Client: The target is a lipid/polyisoprenoid-binding YceI-like domain-containing protein from Bacteroidota.

Target sequence: MTQWNIDPGHSQIGFKVKHLGIANVSGFFRAFSGTVQTDNENFEHASVTFTLEVQSIDTNNKERDGHLTSNIFFDAAQFPTITFNGVLANDTLKGELTILNNTRPVTLQVEHTGSGIGRFNDHRAGFEINGKINRKDFGLNFHLLNDAGNLIVGDDVKLSGEIELIRL

Starting minibinder: MKYSLKEVFKVGDEARERFPGKVSDEELIRLMLFADDIESAREAFEISIELVKDPEVKAFLEEELKEFEEWVASQ

Consultant: All structures and binding outcomes here are computed predictions, not assay results.

Client: The first step is L33T. In binder helix 2, Leu33 rests against target Arg64 and Leu68, and its backbone hydrogen-bonds to Arg64.

Consultant: Predicted binding is reduced, with no reliable pose. Threonine is probably too short and polar for this spot.

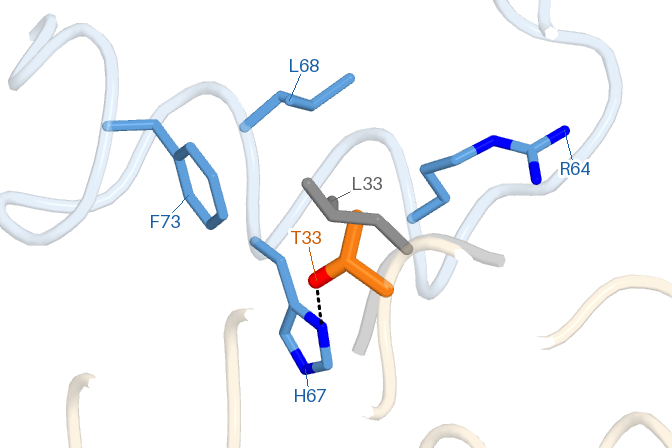
L33T beside target Arg64, His67, Leu68 and Phe73, with old side chains gray, new ones orange and target residues blue. Throughout, dashed lines are the polar contacts of just the one model drawn; the description keeps to bonds found in a majority of the models.

Client: What about F9M+R30K+L33F? Phe9, in helix 1, touches target Asn61, Glu63 and Arg64. Arg30 meets target Leu144 and Ile152, hydrogen-bonding to the former's backbone.

Consultant: It ranks lower. The placement is uncertain, and no single mutation can be blamed.

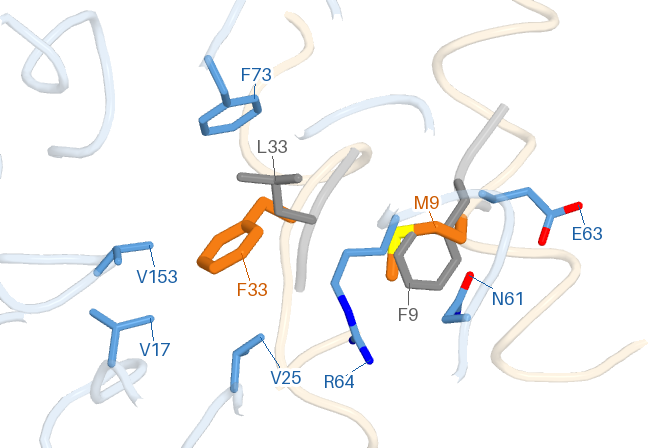
L33F and F9M with target Asn61, Glu63, Arg64 and Phe73.

Client: And E26M+L33F+E43D? Glu26, in helix 2, contacts target Phe142 and His143; Glu43, in helix 3, contacts target Leu20.

Consultant: Predicted binding is weaker, again without a dependable pose. Either glutamate could matter, as could position 33.

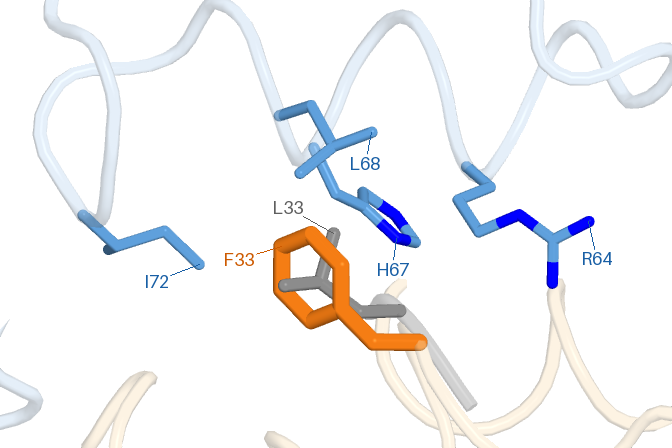
L33F near target Arg64, His67, Leu68 and Ile72.

Client: Does L33Q alone change things, at that same contact with target Arg64 and Leu68?

Consultant: It ranks far lower, and no clear pose emerges. Glutamine has the length threonine lacks, which suggests polarity is a problem here.

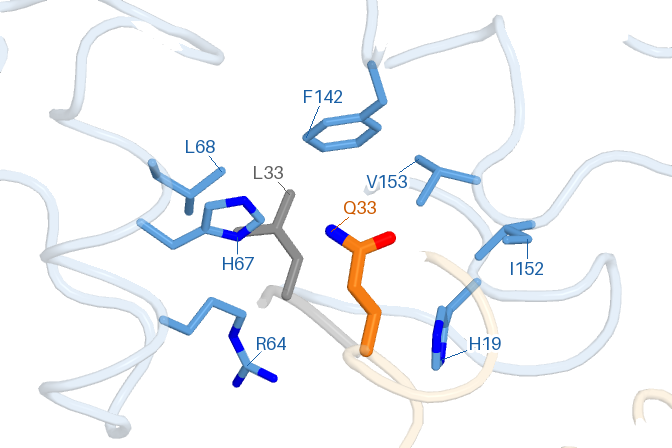
L33Q among target Arg64, His67, Leu68 and Phe142.

Client: Next is D25T+M32F+L33F, all in helix 2. Asp25 touches target Ile72, while Met32 lies against target His67 and hydrogen-bonds to it through the backbone.

Consultant: Predicted binding is improved, making this the incumbent. Thr25 still touches Ile72, and Phe32 keeps the His67 contacts while adding Ile72. Phe33 loses the Arg64 bond but meets target His67, Leu68, Ile72, Phe73 and Phe142. Binder Ile47 leaves target Ile152. Fuller coverage of this largely hydrophobic patch may explain the gain.

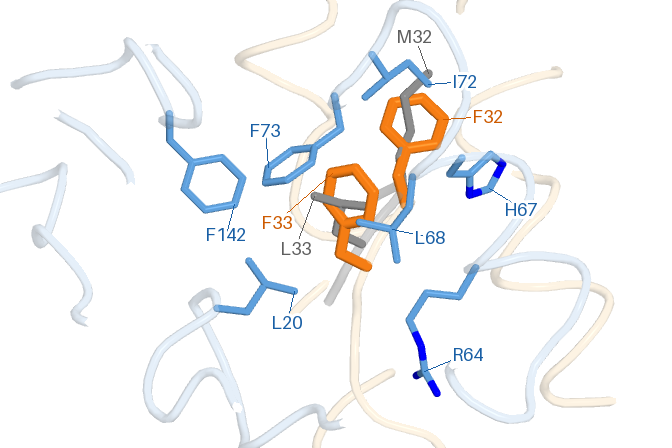
L33F and M32F with target His67, Leu68, Ile72, Phe73 and Phe142.

Client: How does F9Y+E26D+S40E compare? Phe9 now also reaches target His67, Glu26 touches target His143, and Ser40, in helix 3, grazes target Ile22 and Ala23.

Consultant: Predicted binding is much weaker, with the pose unresolved. An added hydroxyl, a shortened acid and a new charge are all possible causes.

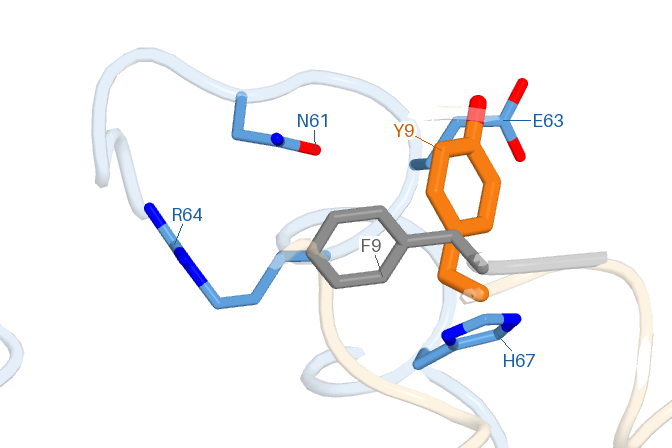
F9Y overlaid on the earlier pose, near target Asn61, Glu63, Arg64 and His67.

Client: What if F33L restores leucine where Phe33 meets target His67, Leu68, Ile72, Phe73 and Phe142?

Consultant: Predicted binding is essentially unchanged, and the incumbent stays. The pose shifts: Leu33 touches Leu68 and regains the backbone bond to Arg64, while binder Asp13 stops resting on His67. Either hydrophobic residue seems to serve, so the earlier gain probably owes something to Thr25 or Phe32.

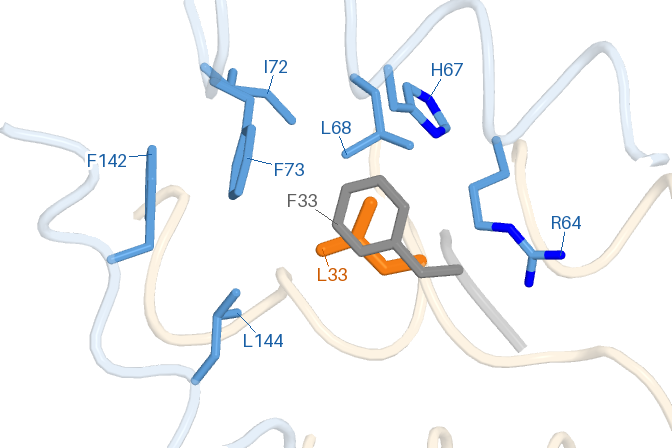
F33L amid target Arg64, His67, Leu68, Ile72 and Phe73.

Client: Consider K10I+R16Q+F33T. In helix 1, Lys10 brushes target Glu63 and Arg16 contacts target Ile72; Phe33 occupies the hydrophobic patch.

Consultant: This ranks lower and has no trustworthy pose. Thr33 is a suspect, given L33T, but the other mutations may contribute.

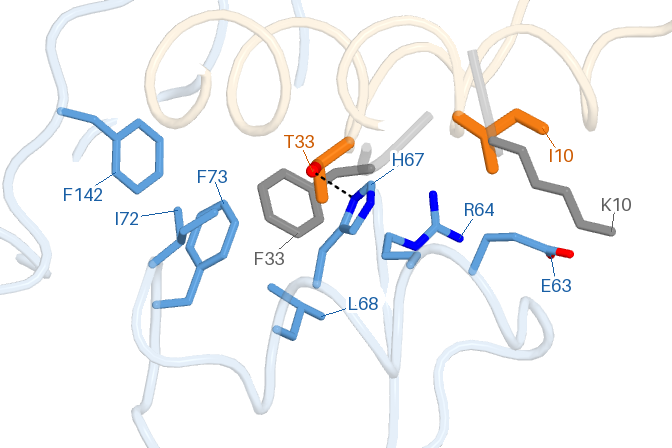
F33T and K10I with target Glu63, His67, Leu68 and Phe73.

Client: And K10R alone, at that glancing contact with target Glu63?

Consultant: It is predicted to weaken binding, leaving the placement uncertain. The charge is conserved, and so slight a contact doesn't explain the loss.

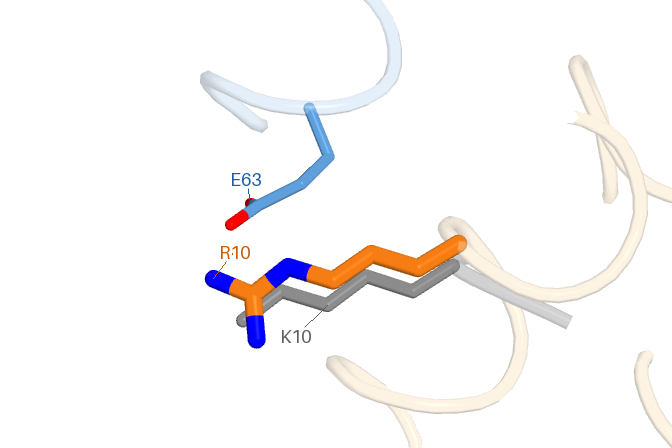
K10R near target Glu63.

Client: What does E7R do? Glu7, in helix 1, has no consistent target contact.

Consultant: Predicted binding is stronger, and Arg7 joins the incumbent. It makes no consistent contact either, so the interface offers no direct explanation.

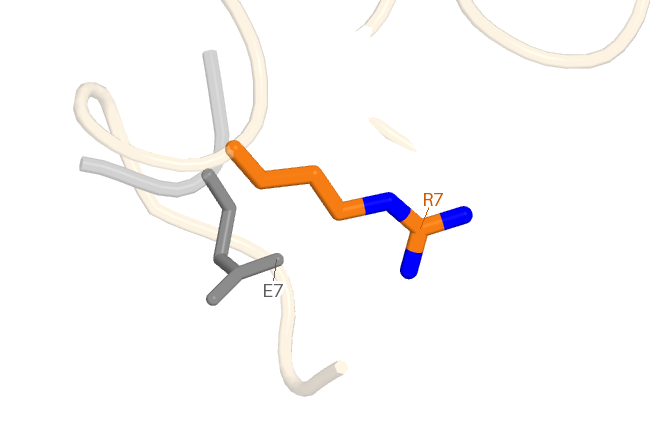
E7R, with no target residue close enough to draw.

Client: Now F33Y. In this incumbent, Phe33 contacts target Arg64, His67, Leu68, Ile72 and Phe73, with a backbone bond to Arg64.

Consultant: Predicted binding is sharply reduced, with no settled pose. Only a hydroxyl is added, so the patch probably lacks room or a hydrogen-bond partner for it.

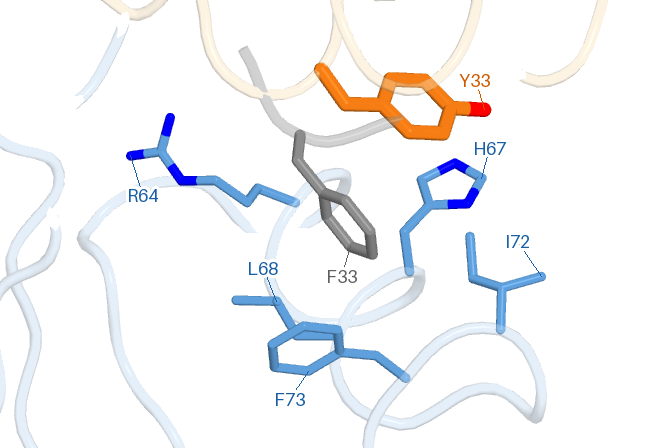
F33Y against target Arg64, His67, Leu68, Ile72 and Phe73.

Client: How about K10Y+I29F+F34N? Lys10 touches target Glu63, and Ile29, in helix 2, touches target Phe142. Phe34, in the following loop, sits against target His19, Val25 and Val153.

Consultant: It ranks much lower and cannot be placed reliably. Losing Phe34's nonpolar surface is a plausible cause, though that mutation isn't isolated.

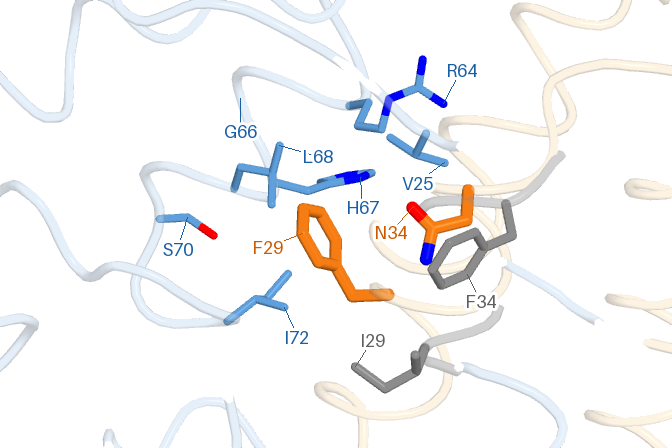
F34N and I29F overlaid on the earlier pose, with target Val25, Arg64, His67 and Ile72.

Client: Take F9Y+D36E+E50F. Phe9 lies along target Asn61, Glu63 and Arg64. Loop residue Asp36 forms a salt bridge with Arg64, and Glu50, in helix 3, sits near the like-charged target Asp147.

Consultant: Predicted binding is far weaker. Tyr9 hydrogen-bonds to Asn61 and Arg64, Glu36 trades the salt bridge for a bond to Asn61, and Phe50 only skims Asp147. Binder Phe33 gains target Phe142, but its Arg64 backbone bond passes to Phe34, which leaves target His19 and Val25. The new hydrogen bonds apparently cannot make up for those losses.

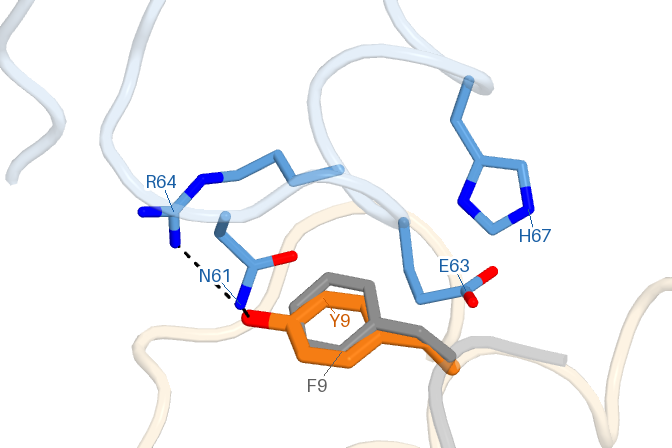
F9Y beside target Asn61, Glu63, Arg64 and His67.

Client: And R16K+E26Q+F32Q? Arg16 lightly contacts target Asn71 and Ile72, as Glu26 does target Phe142 and Leu144. Phe32 covers target His67 and Ile72.

Consultant: This ranks far lower, without a credible pose. Phe32 has the firmest contacts, so losing its ring may matter most.

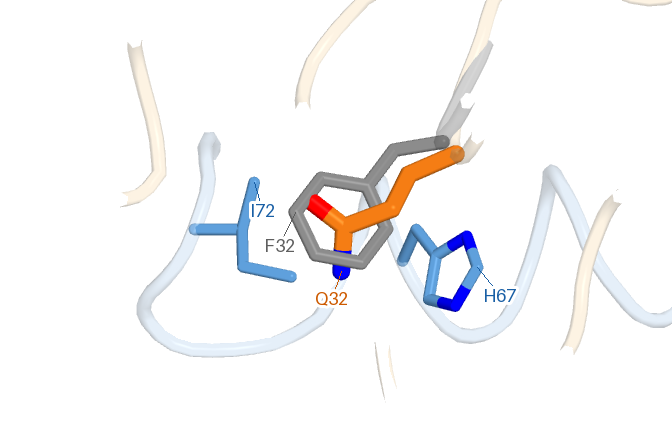
F32Q overlaid on the earlier pose, by target His67 and Ile72.

Client: What about R30L+I47L+E50K? Arg30 rests on target Leu144 and Ile152, Ile47 in helix 3 has no lasting contact, and Glu50 remains near target Asp147.

Consultant: Predicted binding is greatly improved, giving a new incumbent. Leu30 keeps Arg30's neighbours, Leu47 grazes Ile152, and Lys50 forms a salt bridge with Asp147. Binder Glu26 gains a hydrogen bond to the target His143 backbone. Turning repulsion into attraction and matching leucine to nonpolar partners could both help, though their shares can't be separated.

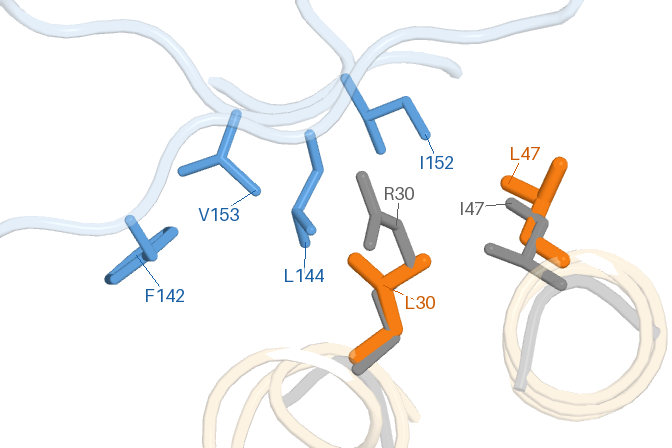
R30L and I47L with target Phe142, Leu144, Ile152 and Val153.

Client: Next, D13E+E26D+F33M. Asp13, in helix 1, touches and hydrogen-bonds to target His67. Glu26 has that His143 bond and contacts target Phe142 and Leu144, while Phe33 fills its usual patch.

Consultant: Predicted binding is much reduced. Glu13 merely brushes His67, Asp26 keeps only Phe142, and Met33 loses target Ile72. Binder Phe9, Phe34 and Glu43 pick up target His67, Ile22 and Gly21, respectively. Both acids lose their hydrogen bonds, suggesting that length matters as well as charge.

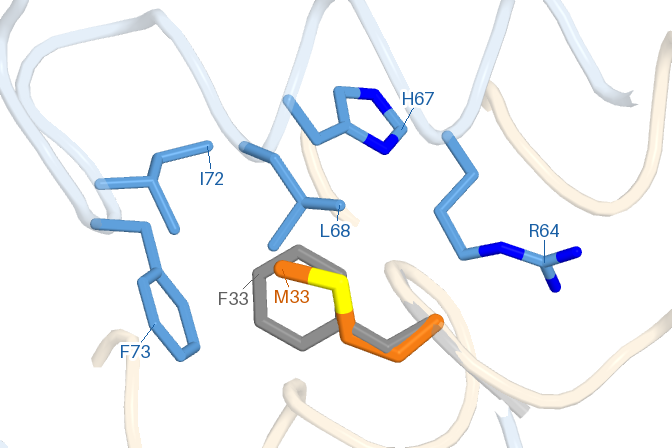
F33M among target Arg64, His67, Leu68, Ile72 and Phe73.

Client: How does K6Q+F32R+E39K fare? Lys6, in helix 1, touches target Glu63, Phe32 covers target His67 and Ile72, and Glu39, in helix 3, has no regular contact.

Consultant: It ranks much lower, with the pose undetermined. Arginine may suit the Ile72 surface poorly, but the other charge changes cloud that reading.

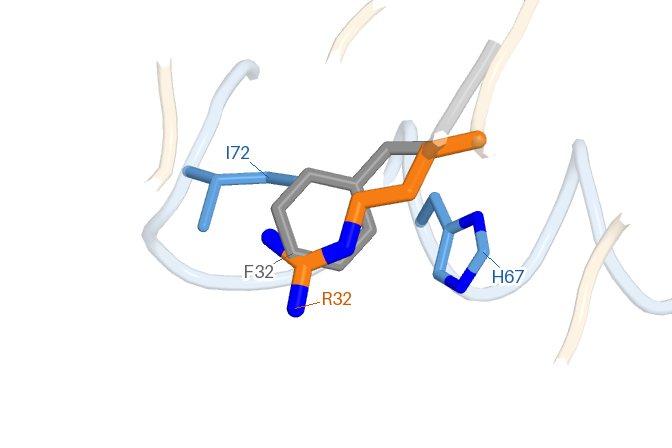
F32R next to target His67 and Ile72.

Client: And D36F, replacing the aspartate paired with target Arg64?

Consultant: Predicted binding is far weaker. Phe36 contacts target Ala23 instead, which apparently cannot replace the salt bridge.

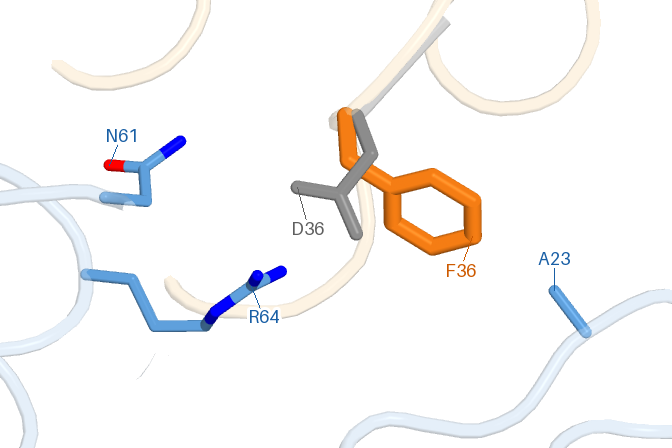
D36F with target Ala23, Asn61 and Arg64.

Client: Which design is best overall?

Consultant: The incumbent carrying E7R+D25T+R30L+M32F+L33F+I47L+E50K. It ranks far above the start, with a confidently predicted interface.

Final sequence: MKYSLKRVFKVGDEARERFPGKVSTEELILLFFFADDIESAREAFELSIKLVKDPEVKAFLEEELKEFEEWVASQ

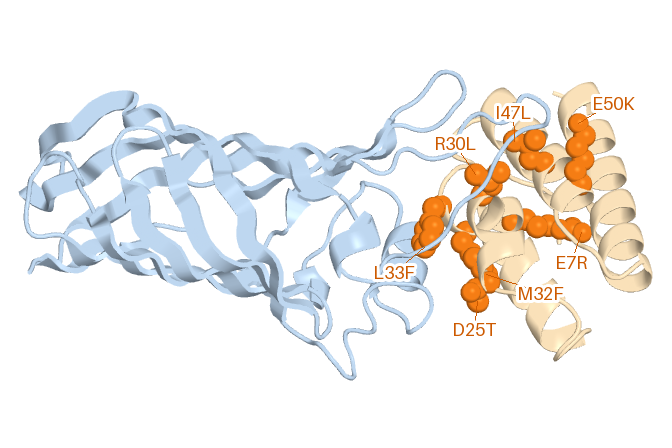
The whole final complex, with the target pale blue, the binder pale orange and side chains differing from the start as orange spheres.

Client: What does this target want from a binder?

Consultant: The predictions favor a hydrophobic centre. Binder position 33 takes phenylalanine or leucine against target Leu68, with Phe32 covering target His67 and Ile72. Phe34 meets target His19, Val25 and Val153, and Phe9 lies along target Asn61, Glu63 and Arg64. Binder Ile29, Leu30 and Leu51 together cover target Phe142, Leu144 and Ile152.

Around that centre, they favor well-placed charged residues: binder Asp36 for target Arg64, Lys50 for target Asp147, Asp13 for target His67 and Glu26 for the target His143 backbone. Binder Arg7 is also favored, for unclear reasons.

They disfavor threonine, glutamine or tyrosine at binder position 33, arginine at 10 and phenylalanine at 36. Polar replacements at 32 or 34, tyrosine at 9 and altered acid lengths at 13, 26 or 36 also look risky, though that evidence comes only from combined mutations.